An arginine at the end of a strand, just before a short loop, marks the site considered here on UPF0235 protein HY329_02040, a bacterial protein. The binder is a nanobody (VHH) of 125 residues. All structures and outcomes that follow are model predictions, and none has been checked by experiment.

Target sequence: MTAHLDVRVQPGAKRESVTAQPDGSLRVSVRAPALEGRANRAVEELLAKTLGIPRSRVRIIRGESARQKVVEVETLDAEECLRRIGS

Starting nanobody: DVQLVESGGGLVNPGGSLRLSCAASGRTISTYAMGWFRQAPGKEREFVVAISSSGMTDDAVSLEGRFTISRDNAKNTVYLQINSLRPEDTAVYYCASIRRPGSFGFDRPSDYAYWGQGTLVTVSS

Predicted complex (target, then binder):
């Protein structure tokens, strides 16, 4: 199973969070700045922690420099991802 | 032939604003994603902003929301609004049109088939 999640990222945030939106997309805030890939790594780490899966199963596949990203999650489908985020 | 022509570049003071235009011909821009990229001296071309065919916009996270894309379908033209200009924004700005409809993600130059010649923005230091 593989999920592709639409994510909008806020780097440099005071507080970290992962929030599901009504349309099934995610808002992800990380403390890491938008510098040298730091925010991207923090997004992958935070999502893996939030989903309760190994970091290696979470990867940004599109939008590496953009606020809008596509994140690939292995071993879960999108419904299960949203269920875990909403819990 | 698809052609993109940028205009509106020039010399501006730090903290200022500038609006760039990109007039398109040979393609109806309302049905394609359009993007702005920039290239500073000695650096690689980098993503600035994009607008999808549905009108959704995206921007480079490193630019802190200072750049806004808009589209006027009646004029077949896209715009780049640049606010709070900084010396590091000095670059040649390029308008681009997506290669294929239905692409996901817009920040890769390789996804774009048509490019303008660029317009130079210089921010005094």
């Amino acid at each position: 199973m593989t999920a592709h999640l639409d994510v909008r990222v806020q780097p440099g945030a005071k507080r970290e969070s992962v929030t599901a939106q009504p349309d099934g997309s995610l808002r992800v805030s990380v403390r890491a700045p938008a510098l040298e890939g730091r925010a991207n790594r923090a997004v992958e780490e935070l999502l893996a922690k939030t989903l309760g899966i190994p970091r290696s199963r979470v990867r940004i596949i599109r939008g590496e420099s953009a606020r809008q990203k596509v994140v690939e999650v292995e071993t879960l489908d999108a419904e299960e991802c949203l269920r875990r985020i909403g819990s | 032939d698809v052609q993109l022509v940028e205009s509106g570049g020039g010399l501006v003071n730090p903290g200022g604003s500038l609006r760039l235009s990109c007039a398109a011909s040979g393609r109806t821009i309302s049905t394609y994603a359009m993007g702005w990229f920039r290239q500073a001296p000695g650096k690689e071309r980098e993503f600035v902003v994009a607008i999808s065919s549905s009108g959704m916009t995206d921007d480079a996270v490193s630019l802190e929301g200072r750049f806004t894309i808009s589209r006027d379908n009646a004029k077949n033209t896209v715009y780049l609004q640049i606010n709070s200009l900084r010396p590091e924004d000095t670059a040649v700005y390029y308008c681009a049109s997506i290669r294929r409809p239905g692409s996901f993600g817009f920040d890769r130059p390789s996804d774009y088939a048509y490019w303008g010649q660029g317009t130079l923005v210089t921010v005094s230091s």

Numbering runs sequentially along each chain rather than following an antibody scheme. The arginine is the target's R62. Its loop runs from G63 to R67 and leads into a strand carrying Q68, K69 and V70.

The starting nanobody meets this stretch from two sides. Its CDR2 residues D58 and D59 and framework residues F47 and V61 engage the target from S65 to Q68, while CDR3 residues G105, D107, R108 and D111 cover I61 to A66. Each candidate is compared with the reference, the best design so far. Edited residues always belong to the nanobody, and their contact partners to the target.

## Candidate 1

The edits are M56->I and D58->N, both in CDR2. M56 has no lasting contact, while D58 rests against Q68 and hydrogen bonds to the backbone of R67 and Q68.

The pair is predicted to bind far better, and both edits enter the reference. I56 makes no steady contact either, and N58 repeats the aspartate's interactions without its charge. The gains appear in CDR3, where F106 now packs against the target's K69 and V70, and D107 against S65. This suggests an indirect effect on how the nanobody sits, which cannot be credited to either edit alone.

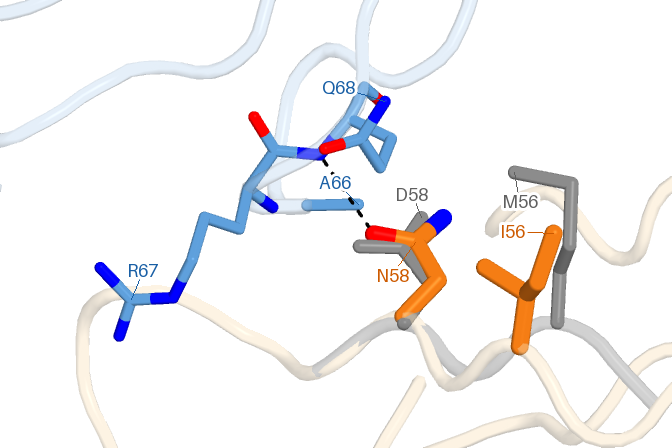
D58->N and M56->I with target A66, R67 and Q68, showing old side chains in gray, new ones in orange and target residues in blue. Throughout, dashed lines are the polar contacts of just the one model drawn; the text goes by what most predictions agree on, which may be fewer bonds.

## Candidate 2

I29->V shortens a CDR1 side chain with no steady target contact. T57->S removes a methyl group from a CDR2 residue that only grazes R8.

This candidate underperforms badly in silico, and no reliable binding pose emerges. The contacts do not explain so large a response to such small changes.

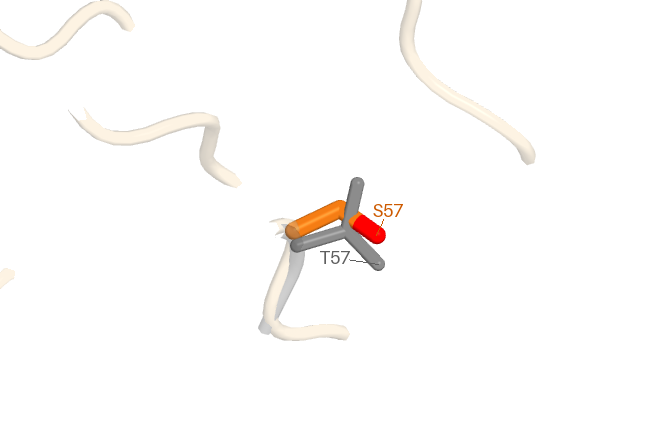
T57->S overlaid on the reference pose, with no target residue near enough to draw.

## Candidate 3

Three edits fall in CDR3: F104->L, F106->Y and D107->S. F104 lies against Q68, and F106 against R62, K69 and V70. D107 nestles into the target loop, hydrogen bonding to S65 and to the backbone from G63 to A66.

The combination is predicted to be very harmful, leaving no convincing pose. A carboxylate can accept hydrogen bonds from several backbone NH groups at once, which serine probably cannot match. The aromatic edits may also contribute.

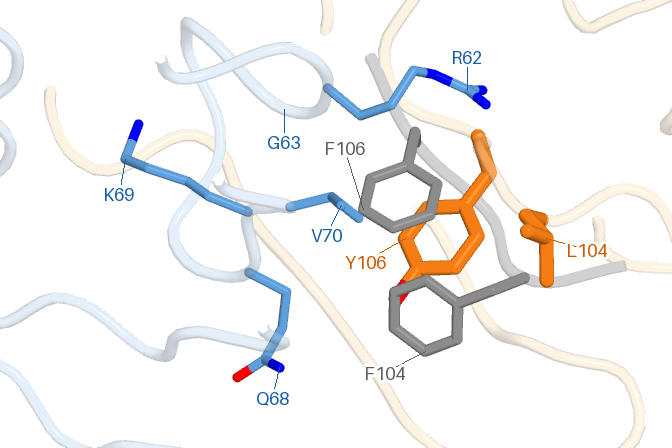
F104->L and F106->Y overlaid on the reference pose, with target R62, G63, Q68, K69 and V70.

## Candidate 4

T31->D in CDR1 and R100->E in CDR3 both add negative charge. Neither original residue touches the target consistently.

The design comes out far behind in the prediction and cannot be placed with confidence. No lost contact accounts for this, though the new charges might disturb the nanobody's own loops.

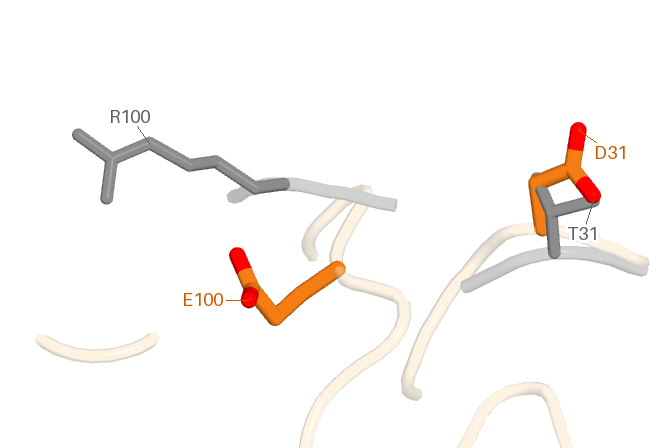
T31->D and R100->E overlaid on the reference pose, with no target residue in drawing range.

## Candidate 5

Here the edits are N58->V, F104->S and R108->D. N58 bonds to the backbone of R67 and Q68, and F104 leans on Q68. R108 hydrogen bonds to the I61 backbone and forms a salt bridge with E64, despite lying near the like-charged R62.

Predicted binding is much worse, and the pose becomes uncertain. Valine has no polar side chain, serine offers little packing surface, and aspartate would put a negative charge near E64. Any of these could be responsible.

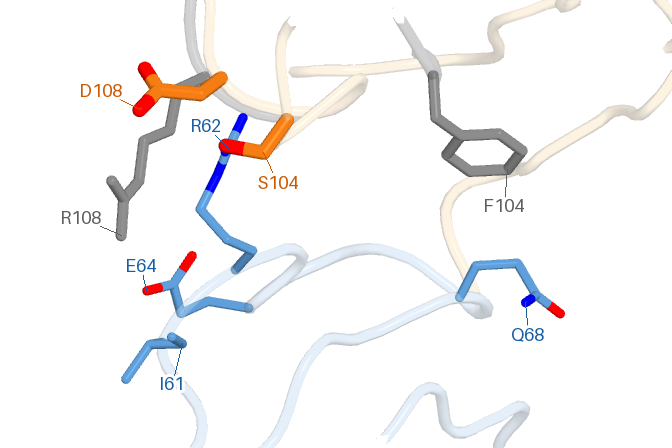
F104->S and R108->D overlaid on the reference pose, with target I61, R62, E64 and Q68.

## Candidate 6

N58->D restores the starting residue where asparagine meets the backbone of R67 and Q68. F106->Y adds a hydroxyl to the ring that packs on R62, K69 and V70.

Together they are predicted to impair binding severely, and no dependable pose remains. Aspartate makes the same contacts as asparagine in the starting design, so an inability to form those bonds is an unlikely cause. Its charge, the new hydroxyl or their combination may matter.

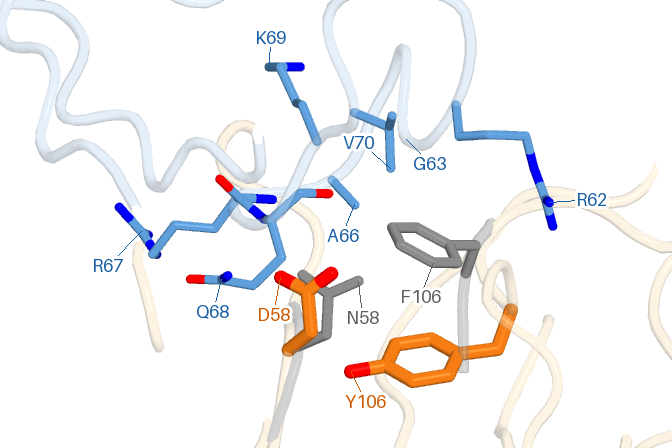
N58->D and F106->Y overlaid on the reference pose, with target R62, G63 and A66 through V70.

## Candidate 7

F106->M replaces the ring lying on R62, K69 and V70 with a flexible chain. R108->Y replaces the arginine that links the I61 backbone and E64.

The candidate falls far behind in the prediction, although it retains a pose. M106 makes no steady contact, and Y108 hydrogen bonds to E64 but supplies neither the salt bridge nor the bond to I61. Elsewhere, the nanobody's D59 gains packing on R67, while D107 loses its packing on S65 and its bond to the A66 backbone. The likely cause is a looser hold by CDR3 as a whole.

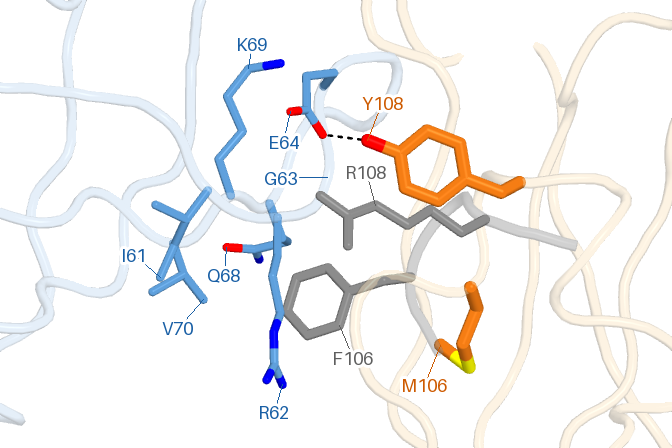
F106->M and R108->Y with target I61 through E64 and Q68 through V70.

## Candidate 8

The edits are D59->T, F104->W and F106->P. D59 pairs with R67 both backbone to backbone and through a salt bridge. F104 contacts Q68, and F106 contacts R62, K69 and V70.

This set is predicted to be strongly harmful, with no trustworthy pose. Threonine cannot keep the salt bridge, tryptophan needs more room, and proline removes an aromatic ring while constraining the backbone. Their separate effects are unknown.

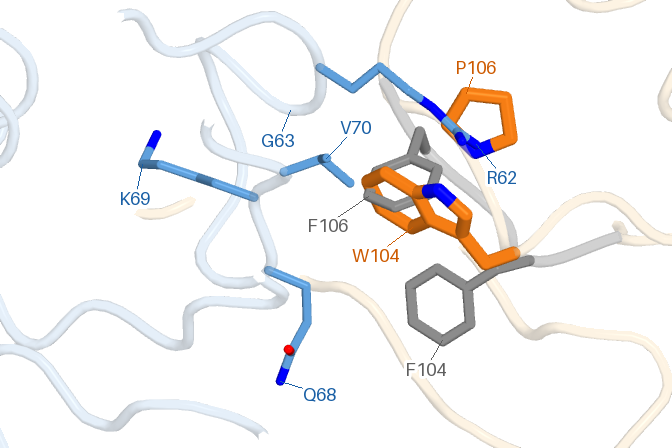
F104->W and F106->P with target R62, G63, Q68, K69 and V70.

## Candidate 9

D107->S and D111->G remove two acidic groups from CDR3. D107 bonds along the target loop from G63 to A66, and D111 forms a salt bridge with R62.

In silico, the pair underperforms by a wide margin and yields no credible pose. Both aromatic residues are intact this time, so the acidic pair appears important in its own right, though the two losses cannot be separated.

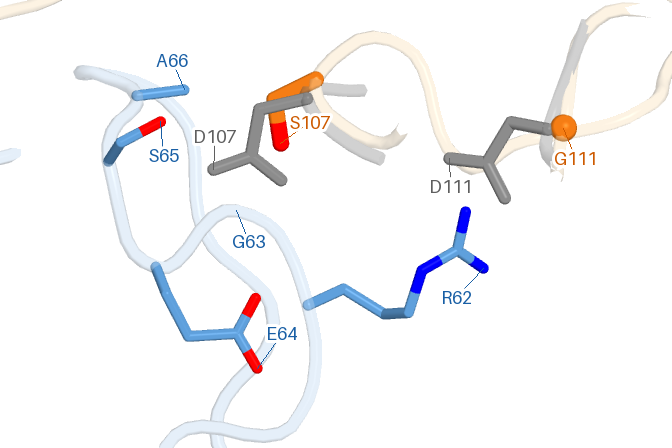
D107->S and D111->G overlaid on the reference pose, with target R62 through A66.

## Candidate 10

This candidate combines N58->L, F104->Y and R108->Y. N58 and F104 both touch Q68, with N58 also bonding to the target backbone, and R108 engages I61 and E64.

It is predicted to bind much worse, and its placement is unresolved. Leucine is close to asparagine in size but its side chain cannot hydrogen bond, while tyrosine at 108 gives up the charge pairing with E64. These losses may outweigh any added packing.

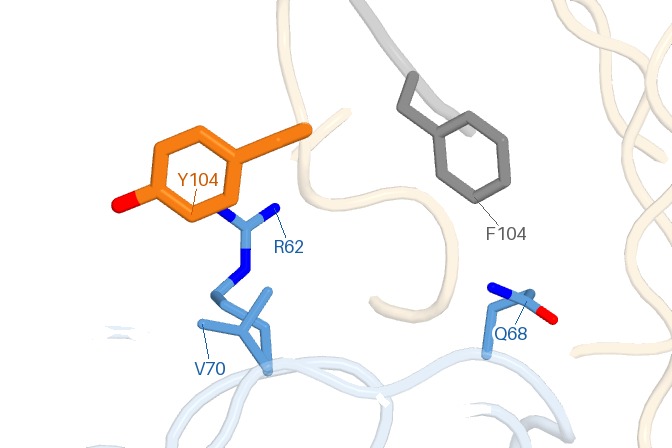
F104->Y overlaid on the reference pose, with target R62, Q68 and V70.

## Candidate 11

R108->S shortens the side chain that reaches I61 and E64. A113->D adds an acid at a CDR3 position without steady target contact.

The prediction puts this design far behind, with no secure pose. Serine is probably too short to replace the arginine's interactions, but an indirect effect of D113 is also possible.

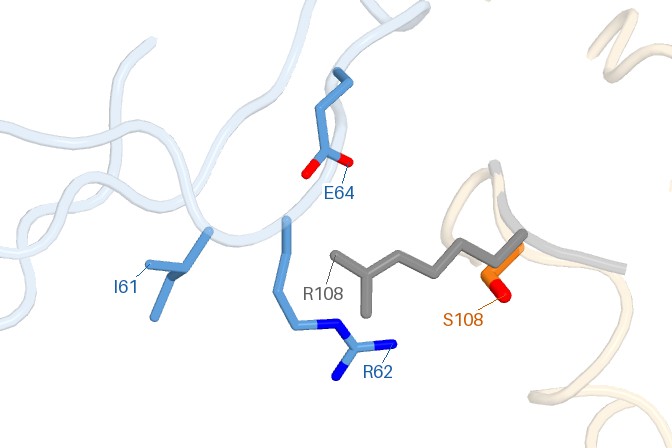
R108->S with target I61, R62 and E64.

## Candidate 12

The edits are F104->L, F106->N and D107->Y. The two phenylalanines cover R62 and Q68 through V70, while D107 sits in the intervening loop.

The changes are predicted to impair binding greatly, and no clear pose is found. Asparagine offers little nonpolar surface to V70, and a tyrosine ring seems poorly suited to a spot where a compact carboxylate meets the backbone.

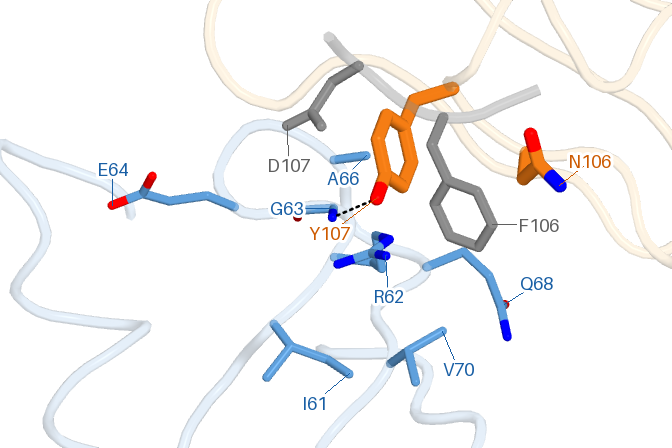
D107->Y and F106->N with target I61 through E64, A66, Q68 and V70.

## Candidate 13

F106->Y modifies the ring against R62, K69 and V70. D107->N turns the carboxylate bonded to the G63 to A66 loop into an amide.

Although both edits are conservative, the candidate heavily underperforms in silico and lacks a reliable pose. Asparagine keeps the shape but swaps an accepting oxygen for a donor group, which may suit this loop poorly. The accompanying tyrosine prevents a firm conclusion.

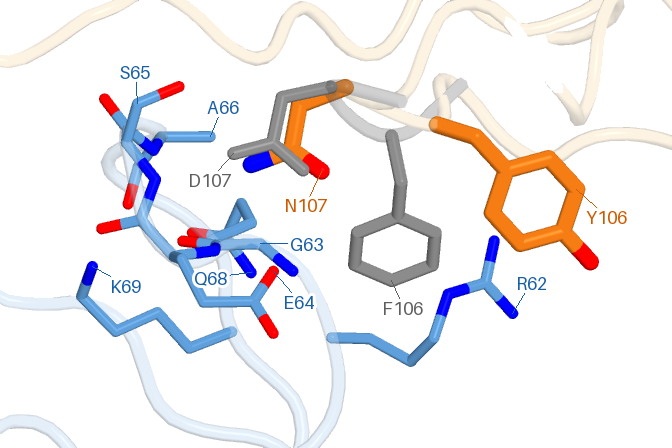
D107->N and F106->Y overlaid on the reference pose, with target R62 through A66, Q68 and K69.

## Candidate 14

D59->E lengthens the acid paired with R67, and D107->Y puts a ring in place of the acid held against G63 through A66.

Binding is predicted to be far worse, with no well-defined pose. Glutamate could in principle preserve the salt bridge, so losing the D107 hydrogen bonds is the more obvious suspect, though neither edit is isolated.

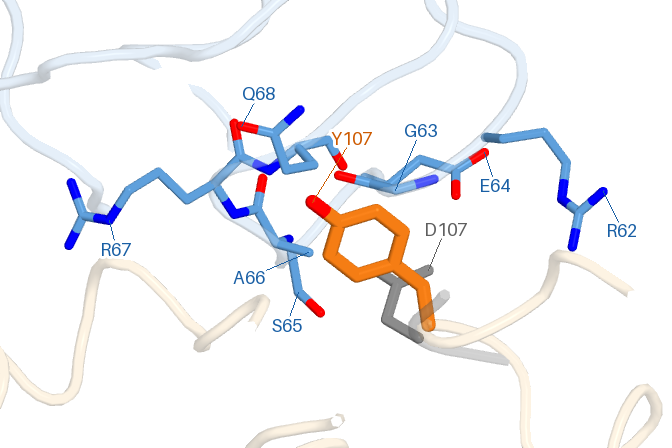
D107->Y overlaid on the reference pose, with target R62 through Q68.

## Candidate 15

I29->V and T57->S return, joined by I98->D in CDR3. I29 and I98 have no persistent target contact, and T57 only brushes R8.

The trio is predicted to improve binding, and all three edits enter the reference. V29 and D98 make no steady contact, S57 still skims R8, and D107 even loses its bond to the A66 backbone. Only I98->D distinguishes this design from candidate 2, so it accounts for the turnaround in this background. The contacts do not explain why, though it may influence the shape of CDR3.

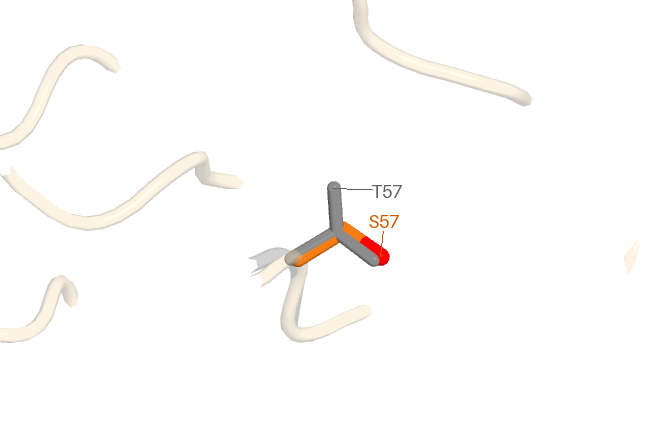
T57->S, with no target residue close enough to be shown.

## Candidate 16

The edits are N58->D, R100->D and P101->S. N58 bonds to the backbone of R67 and Q68, whereas the two CDR3 residues have no regular target contact.

Against the new reference, the design comes out far behind in the prediction, without a settled pose. Reversing a charge and removing a rigid proline could reshape CDR3, and restoring D58 may add to the cost.

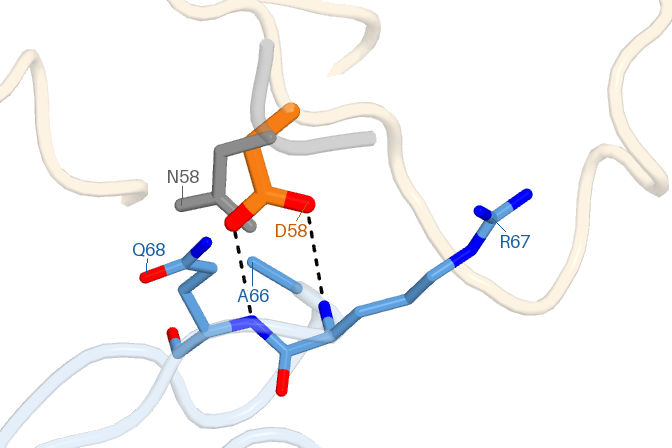
N58->D with target A66, R67 and Q68.

## Candidate 17

F104->L, F106->W and D107->Y alter the middle of CDR3. In the current reference, F104 rests on Q68, F106 rests on R62 and V70, and D107 bonds to the backbone from G63 to S65.

These edits are predicted to be very harmful, and the complex has no convincing arrangement. Two enlarged neighbors may crowd the site, while the carboxylate's hydrogen bonds are again given up.

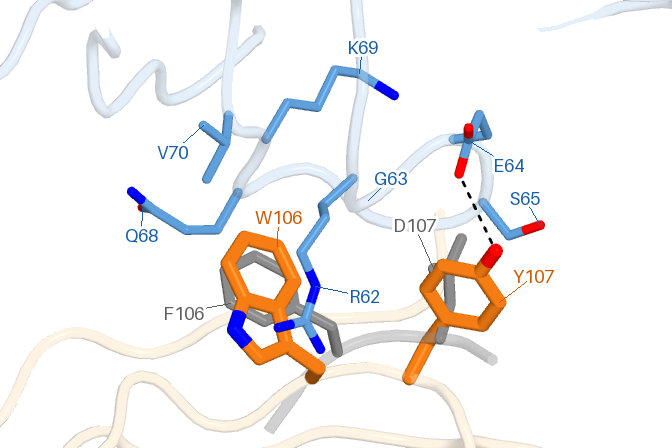
D107->Y and F106->W with target R62 through S65 and Q68 through V70.

## Candidate 18

The edits are F104->Q, F106->Y and D111->S. F104 touches Q68, F106 touches R62 and V70, and D111 forms a salt bridge with R62.

The candidate is predicted to bind far worse, while still adopting a pose. Q104 has no steady contact, and S111 scarcely reaches R62. Y106 keeps the phenylalanine's partners and adds Q68, showing that tyrosine can fit here in the model. The lost packing at 104 and the lost salt bridge are therefore plausible causes.

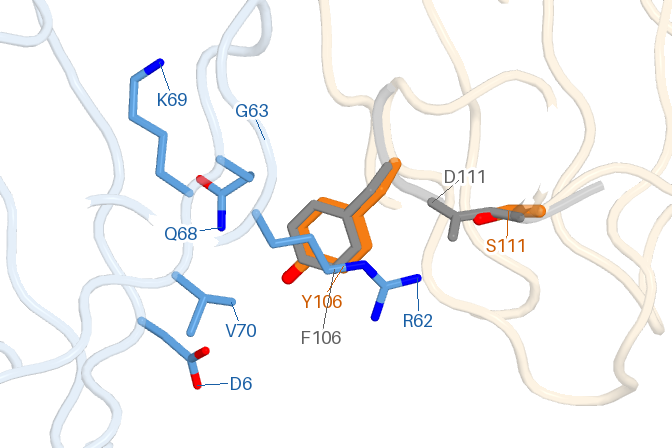
F106->Y and D111->S with target D6, R62, G63, Q68, K69 and V70.

## The final design and the site

Candidate 15 is the overall best, carrying I29->V, M56->I, T57->S, D58->N and I98->D. It far outperforms the start in silico, although its predicted interface is only moderately confident.

Final sequence: DVQLVESGGGLVNPGGSLRLSCAASGRTVSTYAMGWFRQAPGKEREFVVAISSSGISNDAVSLEGRFTISRDNAKNTVYLQINSLRPEDTAVYYCASDRRPGSFGFDRPSDYAYWGQGTLVTVSS

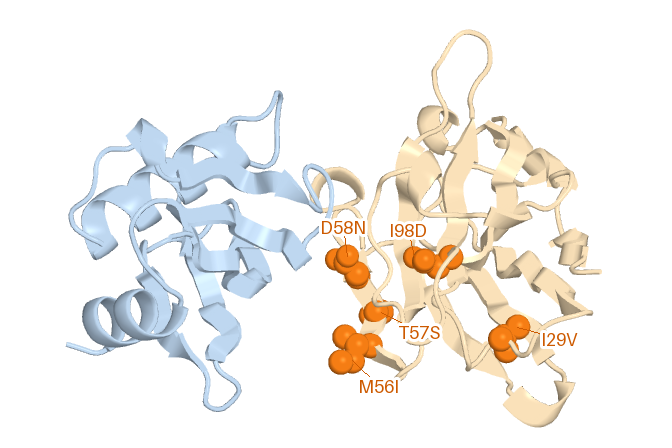
The whole final complex, with the target in pale blue, the nanobody in pale orange and side chains that differ from the start as orange spheres.

The predictions favor a binder that holds the target's loop largely through its backbone. On the nanobody, this means a compact aspartate at 107 facing G63 through S65, and asparagine at 58 bonding to the backbone of R67 and Q68. Framework residues complete the hold: F47 packs on A66, while V61 packs on A34 and R67 and pairs with the S65 backbone.

Around this core, the models favor complementary charges, with the nanobody's D59 against R67, R108 against E64 and D111 against R62. They also favor phenylalanines at 104 and 106 to cover the target's Q68, R62 and V70.

The changes to avoid are those that replace the carboxylate at 107, break these charge pairs, remove the aromatic packing or put a nonpolar side chain at 58. Because the edits come in groups, these preferences are inferences about the interface as a whole. Positions without steady contacts also need care, since edits there can shift predicted binding in either direction.